The target was the serine/threonine-protein kinase RsbW, from the Terrabacteria group: MSGSAVSEHRLDFASPPDDVSAVHDFLAGVWGTEPTVGPEDRMAFELALIELASNVVEHAGGGARVACSLDLAVTGDGLEARLTDDGRPTSVDPSAAALPDASAESGRGLALVGMVVDELRYERDGDRNRWTVRRGRAADGAAH

The starting design was a minibinder of 90 residues: MEDFERFLEAILKRLENSPISDEEELEALFEELLDELEEGFGDVPDEKARQKYDEFKETIDSMKSIKGKIAYMLLFLIYMGRYFKRKAKR

Folding the sequences together gives this model.
Amino acid sequence: MSGSAVSEHRLDFASPPDDVSAVHDFLAGVWGTEPTVGPEDRMAFELALIELASNVVEHAGGGARVACSLDLAVTGDGLEARLTDDGRPTSVDPSAAALPDASAESGRGLALVGMVVDELRYERDGDRNRWTVRRGRAADGAAH
Amino acid sequence: MEDFERFLEAILKRLENSPISDEEELEALFEELLDELEEGFGDVPDEKARQKYDEFKETIDSMKSIKGKIAYMLLFLIYMGRYFKRKAKR
Repeated sequence: MSGSAVSEHRLDFASPPDDVSAVHDFLAGVWGTEPTVGPEDRMAFELALIELASNVVEHAGGGARVACSLDLAVTGDGLEARLTDDGRPTSVDPSAAALPDASAESGRGLALVGMVVDELRYERDGDRNRWTVRRGRAADGAAH
Repeated sequence: MEDFERFLEAILKRLENSPISDEEELEALFEELLDELEEGFGDVPDEKARQKYDEFKETIDSMKSIKGKIAYMLLFLIYMGRYFKRKAKR
């Protein structure tokens, strides 16, 4: 069990009619509630989540509605988010971050997410996709 | 708009093809790309896009790792490419 200063936030959205602007608004609210999360950590996590959400909306839906849940936890150790959707599966091996023949754009973006966060995982759980993102945070904006 | 998307694609391709061998070379490349990005955003009338660029630049200025800076810049470019693509479909 890490951190007694845990806060948890949840967004449910669907595309259509929502788009990733719902995620932008959600994160702005979270940062307002958690002012101790420094600017570098906010930016990295926001870019990562927007990239993931964009991929879900563009690929998992396939022109049909996709329903999504985004859970974000802020702890003393860092940030953790899970994005769950009911869309089609990706061709990603859950145990490997390497994307084989995902279009160059999808594979490129996910590789970059992996470079700015500490962990990026994909799992297919029944009829749902789940992405997990973790980033340790710097208490003073300069740390490890 | 289509020209800006091509610009972003060209930057991504340059970084994919760059060997990661020398930190000085990486810093020079980063500065070159940042200059090109700032010039590209100088003509953008979209206030939301300019605000996002300002936030990106503040974050970049606070970072220490050159590899981290480049990854942030590339993710920002992908983000802005998607933003402008959505706006063009309106």

The site was largely helical, with a nonpolar patch formed by target M43, A44, L47, I50, L112, V113, M115 and V116. Around it lay the target's acidic E40, E46, E51, E58 and E105 and its basic R108. The binder set helix 4 against the patch, while helices 1 and 3 formed salt bridges at the rim. Every structure and binding outcome described here was computed, and none was measured.

Each candidate carried one or more swaps in the binder and was compared with the reference, the best design up to that point.

## Candidate 1: E16K, L74I, F76M, Y79A

Binder E16 formed a salt bridge with target R108, L74 lay against target L112, and F76 grazed target M43 and L47. Binder Y79 touched target H24, L47 and I50, hydrogen bonding to the histidine. The predicted effect of the four swaps on binding was strongly negative, and they were dropped.

The candidate could not be placed reliably. Charge reversal beside an arginine and loss of the tyrosine ring were plausible causes, but neither was isolated.

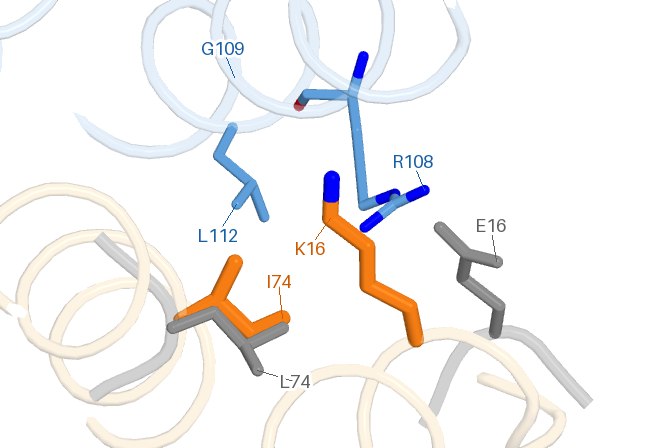
E16K and L74I, laid onto the reference pose near target R108, G109 and L112, with old side chains gray, new ones orange and target residues blue. Dashes in these pictures mark polar contacts in a single prediction; some don't hold up in repeat predictions, and the text doesn't count them.

## Candidate 2: K89R

Binder K89, at the end of helix 4, had no lasting contact with the target. In essence, K89R pushed predicted binding neither up nor down, and it was not kept.

The arginine preserved the charge and likewise found no partner. Binder Y72 lost its contact with target V116 at no evident cost.

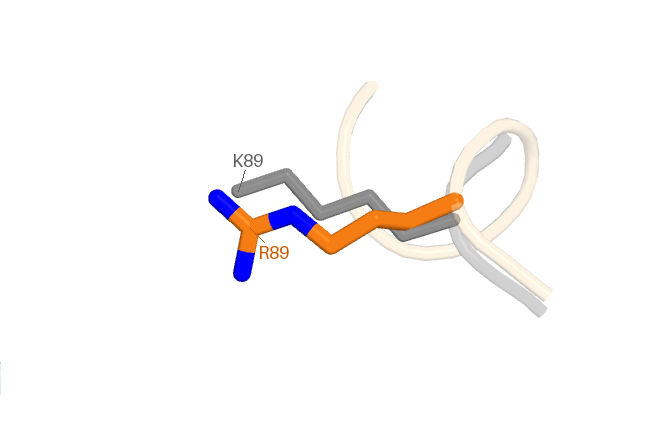
K89R, with no target residue near enough to be drawn.

## Candidate 3: L12M, E16Q, L75R, R86Q

Binder L12 and E16 both met target R108, and R86 brushed target V20. Binder L75 nestled among target L47, E51, L112, V113 and V116. The computed verdict was that these swaps seemed to hurt binding badly, and the reference stood.

No dependable pose emerged. A charge forced into the mostly nonpolar seat of L75 was a likely cause, since burying it means stripping away its water, though the other swaps may have contributed.

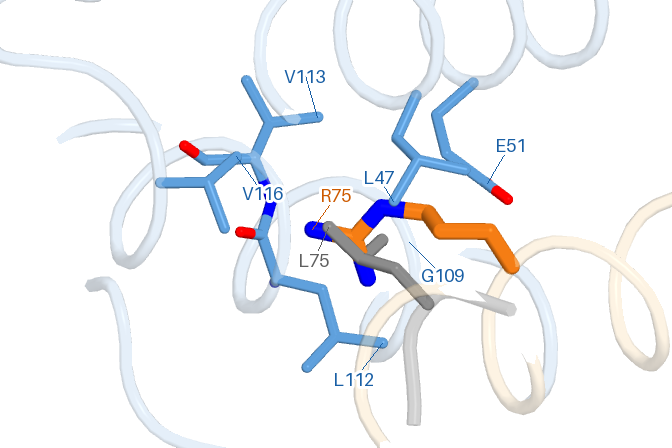
L75R with target L47, E51, G109, L112, V113 and V116.

## Candidate 4: E25K

Binder E25, in helix 2, made no regular contact with the target. Predicted binding with E25K held about level, and the swap was left behind.

The lysine also stayed out of the interface, which probably explained why a charge reversal mattered so little. A new contact between binder L15 and target L99 brought no clear benefit.

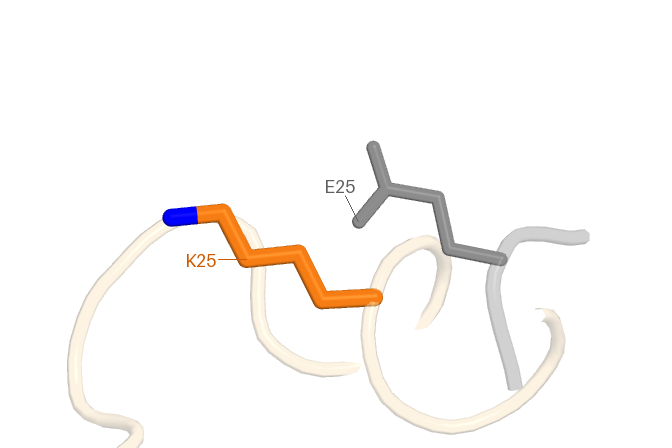
E25K, with no target residue within drawing range.

## Candidate 5: R82H, R86A

On helix 4, binder R82 formed salt bridges with target E51 and E58 and rested on S54, while binder R86 just reached target V20. The main point about this pair was that it left the modelled interaction about as strong as before. Neither swap was adopted.

H82 still touched target S54 and hydrogen bonded to E51. Binder A86 had no stable partner, and Y79 no longer leaned on target H24. The salt bridges appeared dispensable here, perhaps because ion pairs near solvent often yield little net energy.

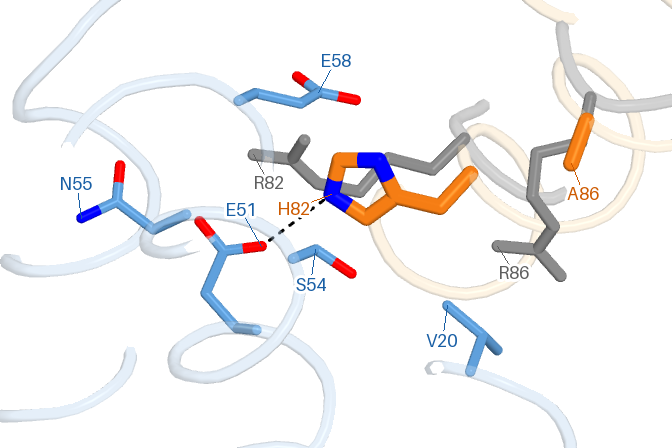
R82H and R86A with target V20, E51, S54, N55 and E58.

## Candidate 6: G68L

Binder G68, early in helix 4, had no persistent target contact. The G68L variant was predicted to bind more avidly than the reference, and it became the new reference.

L68 touched target M115 lightly, and binder Y72 gained a hydrogen bond to target R135. So small a contact hardly explained the gain alone. Leucine favors a helix far more than glycine does, so it may also have steadied helix 4.

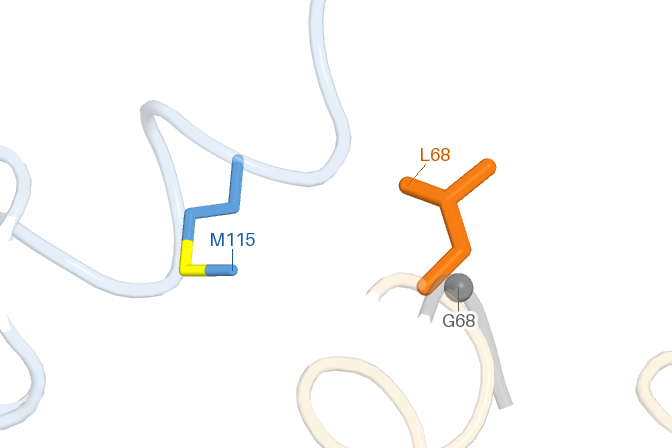
G68L beside target M115.

## Candidate 7: Y72M, I78R

Binder Y72 now lay against target A44 and V116 and hydrogen bonded to R135. Farther along helix 4, I78 skimmed target E51 and L112. The effect of the two swaps on computed binding was strongly positive, and both were carried forward with L68.

M72 fitted among target M43, A44, L47 and V116. R78 lay along target E51 and E105, formed salt bridges with both and hydrogen bonded to the E105 backbone. Hydrogen bonds from binder S62 to target E40 and from binder Y79 to target E46 disappeared. A flexible nonpolar chain seemed to suit the patch, and a long cation the acidic rim, but their contributions could not be separated.

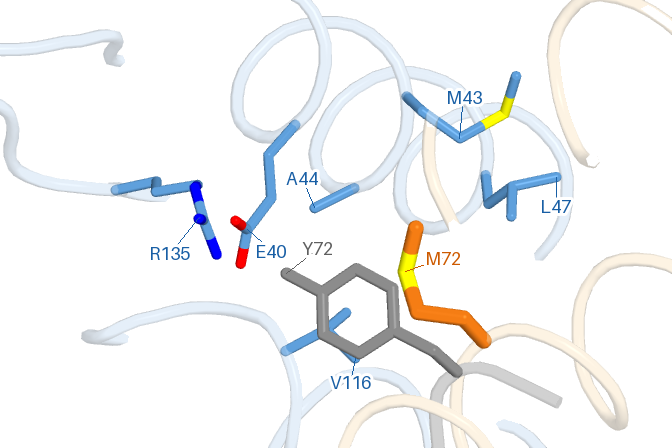
Y72M with target E40, M43, A44, L47, V116 and R135.

## Candidate 8: E16Q, M72E, Y79L, R90E

Binder E16 paired with target R108, M72 occupied the nonpolar patch, and Y79 covered target L47 and I50. The binder's terminal R90 had no settled partner. Taken together, the swaps pushed predicted binding sharply downward and were discarded.

The binding geometry became uncertain. A carboxylate at position 72, facing nonpolar side chains, was a reasonable suspect among the four changes.

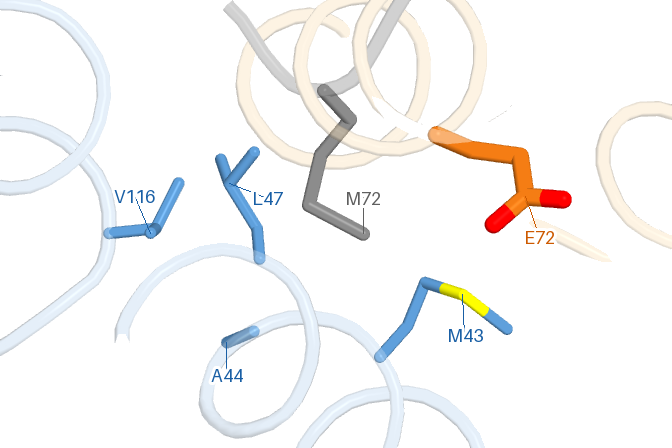
M72E with target M43, A44, L47 and V116.

## Candidate 9: F76L

Binder F76, in helix 4, made only glancing contact with target L47. Judged by the prediction, F76L seemed to hurt binding greatly, so phenylalanine stayed.

L76 grazed target M43 and L47. Binder M72 lost target L47 and binder R86 ceased to rest on target D19, while binder L12, F56 and T59 gained contacts. The direct contacts at position 76 did not explain so large a loss. The ring may have supported neighboring binder residues.

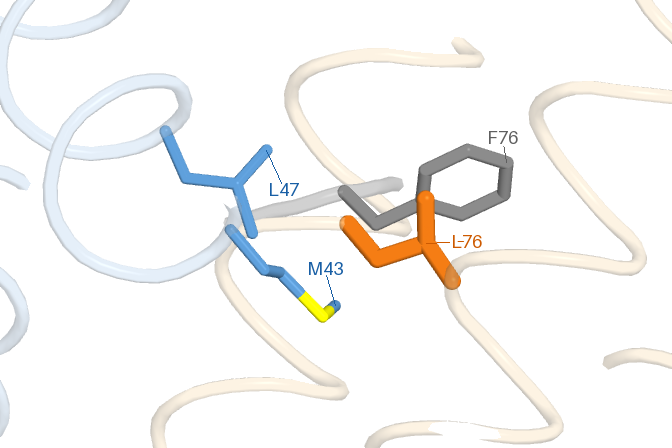
F76L near target M43 and L47.

## Candidate 10: R82N

Binder R82 still bridged target E51 and E58 and leaned on S54. Modelled binding with R82N stayed roughly the same, and the reference was retained.

N82 only brushed target S54, and binder R86 lost a salt bridge with target D19. Again, the ion pairs at this end of helix 4 seemed to add little.

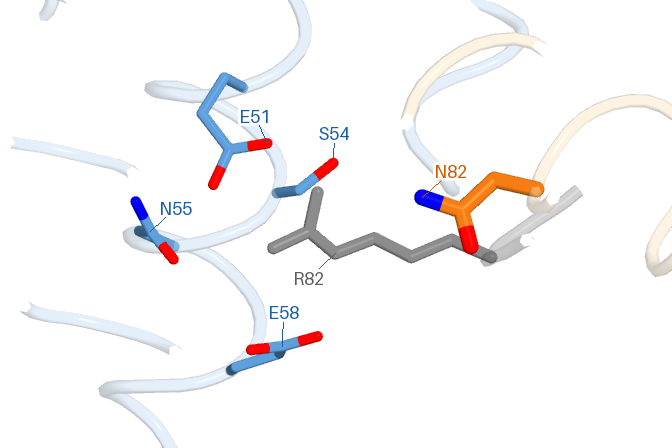
R82N with target E51, S54, N55 and E58.

## Candidate 11: R82H, R90H

Binder R82 engaged target E51, S54 and E58, whereas R90 had no consistent contact. The thing to know about these swaps was that they weakened the predicted interaction, and neither was kept.

H82 touched target S54 and hydrogen bonded to E51, as in candidate 5, and H90 remained free. Since replacing R82 had twice been tolerated, these contacts did not explain the decline. R90H, or the histidine's altered surroundings, may have mattered.

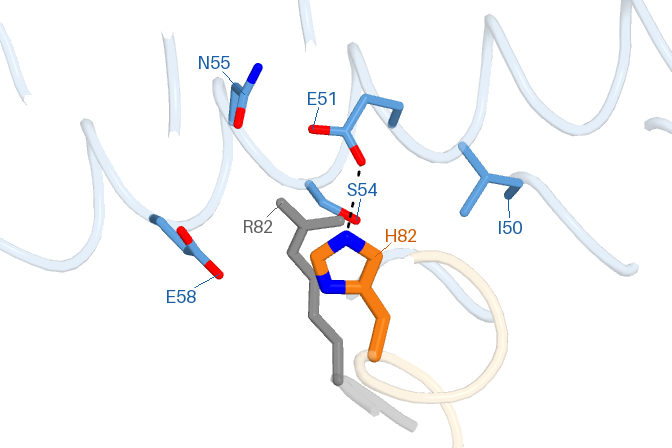
R82H with target I50, E51, S54, N55 and E58.

## Candidate 12: A71G, L75D, R78N, R86A

Along helix 4, A71 touched target M115 and L75 sat in the nonpolar patch. Binder R78 paired with target E51 and E105, and binder R86 with target D19. This variant was expected to bind far less avidly than the reference and was set aside.

It had no well-defined placement. The swaps put an acid into the patch, removed salt bridges and probably loosened the helix, any of which could have contributed.

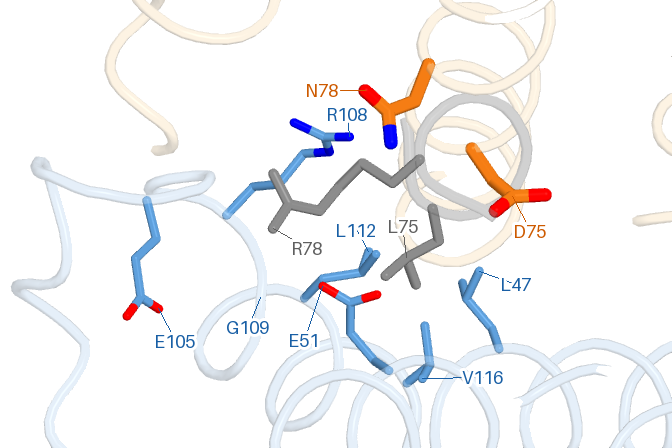
L75D and R78N with target L47, E51, E105, R108, G109, L112 and V116.

## Candidate 13: E16L

Binder E16, in helix 1, lay against target R108 in a salt bridge. The computed effect of E16L on binding was negative, and glutamate was retained.

L16 touched target A102, R108 and A111. Binder E9 took up a salt bridge with target R108, while binder T59 lost target M43. The new contacts apparently failed to replace the original charge pairing.

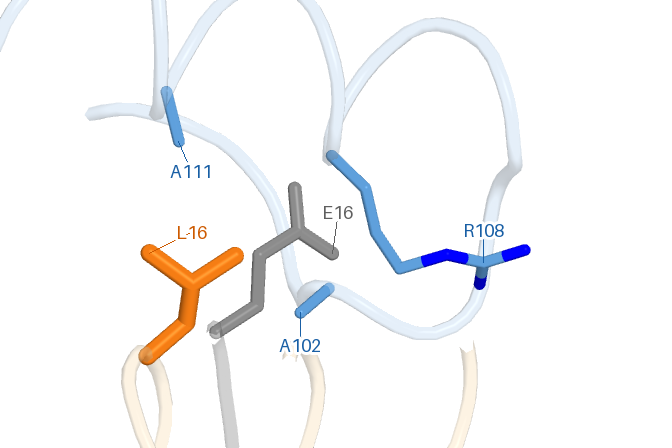
E16L with target A102, R108 and A111, the old binder laid onto the new pose.

## Candidate 14: P19D, E23D, D43A, T59V

Binder P19, in a loop, and E23 and D43, in helix 2, had no sustained target contacts. Binder T59, in helix 3, rested on target E40 and M43. Overall, the swaps pushed predicted binding upward, and all four entered the reference.

V59 kept those contacts and added target P39, and binder R82 gained a hydrogen bond to target S54. Exchanging a hydroxyl for a methyl group plausibly suited the proline and methionine, although the other swaps could have helped through the binder's fold.

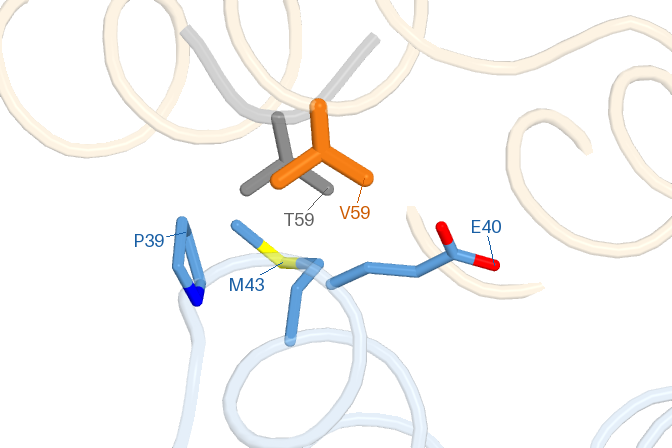
T59V with target P39, E40 and M43.

## Candidate 15: K67L

Binder K67, early in helix 4, scarcely reached target M115. In the model, K67L appeared to hurt binding severely, and it was rejected.

L67 settled more fully against target M115, but the rim changed. Target R108 traded its salt bridge with binder E16 for one with E9. Target E105 lost its packing with binder R78 and came near the like-charged binder E5. These rearrangements may have outweighed the added nonpolar contact.

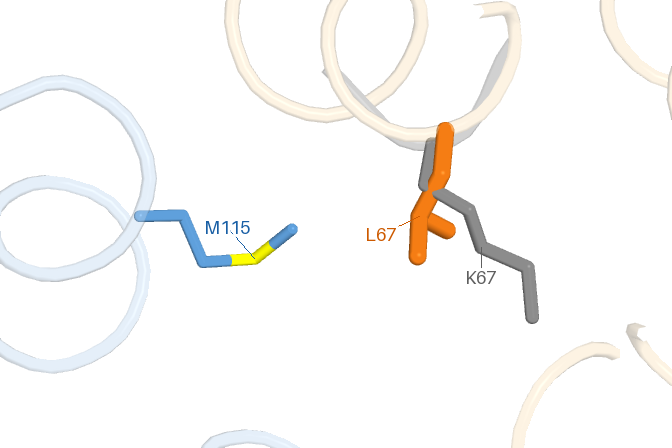
K67L beside target M115.

## Candidate 16: L75H, F76V

Binder L75 was surrounded by target L47, E51, L112, V113 and V116, while F76 lightly touched target L47. Predicted binding with these swaps worsened greatly, leaving the reference unchanged.

The binder shifted, and its E16 and K52 lost their salt bridges with target R108 and E46. H75 met target L47 and I50 and hydrogen bonded to E51, but left L112, V113 and V116. V76 made no lasting contact. Lost nonpolar packing was a likely cause, though candidate 9 suggested that removing F76 could be costly by itself.

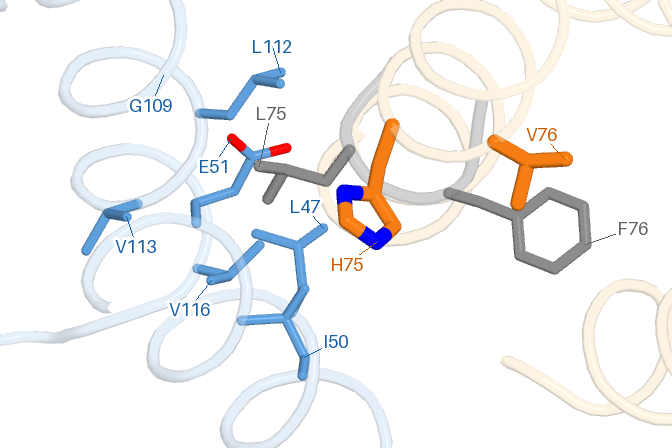
L75H and F76V with target L47, I50, E51, G109, L112, V113 and V116.

## Candidate 17: L75P

Binder L75 spanned the patch from target L47 to V116 and was now swapped alone. The L75P variant was predicted to bind much less avidly than the reference and was not kept.

In a displaced pose, P75 touched only target L47. Binder M72 lost target V116, and binder R78 no longer lay along target E105. Proline is shorter than leucine and cannot donate a backbone hydrogen bond, so it probably both underfilled the site and distorted helix 4.

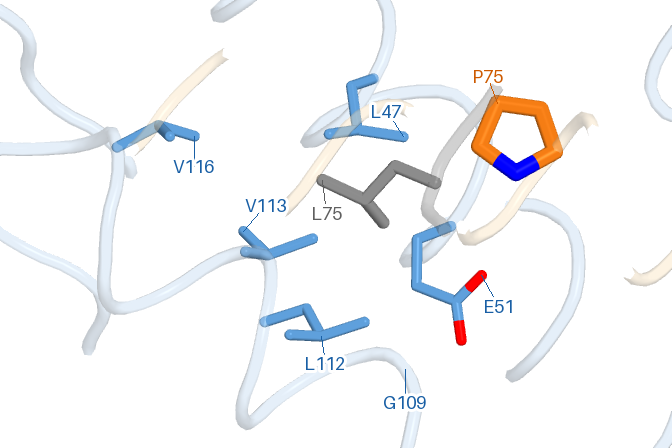
L75P with target L47, E51, G109, L112, V113 and V116.

## The final design and the target's preferences

The best design was candidate 14, carrying P19D, E23D, D43A, T59V, G68L, Y72M and I78R. Its interface was modelled with confidence, and it was predicted to bind far better than the starting design.

Its sequence was: MEDFERFLEAILKRLENSDISDDEELEALFEELLDELEEGFGAVPDEKARQKYDEFKEVIDSMKSIKLKIAMMLLFLRYMGRYFKRKAKR

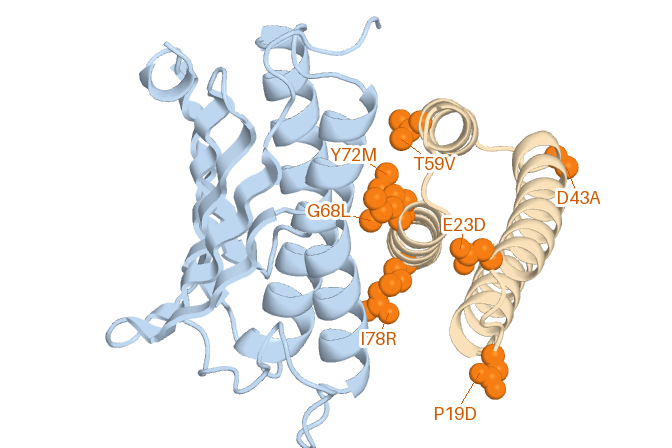
The final complex, with the target pale blue, the binder pale orange and side chains that differ from the start as orange spheres.

The predictions favored a helix presenting nonpolar side chains to the target's patch. Binder L75 lay at its center, flanked by A71, M72 and L74, with Y79 reaching target H24, L47 and I50. Leucine was preferred to glycine at binder position 68, and V59 belonged to a favorable group of swaps. At the rim, the favored arrangement had binder E16 opposite target R108 and binder R78, introduced together with M72, between target E51 and E105. Binder K52 paired with target E46 but was never varied. Binder position 82 was more permissive despite its salt bridges, and positions 25 and 89 tolerated the swaps tried.

The predictions disfavored proline at binder position 75, as well as every combination that put a charged or polar residue there or an acid at 72. They also argued against leucine in place of binder E16, K67 or F76, even though the last two made very little contact with the target.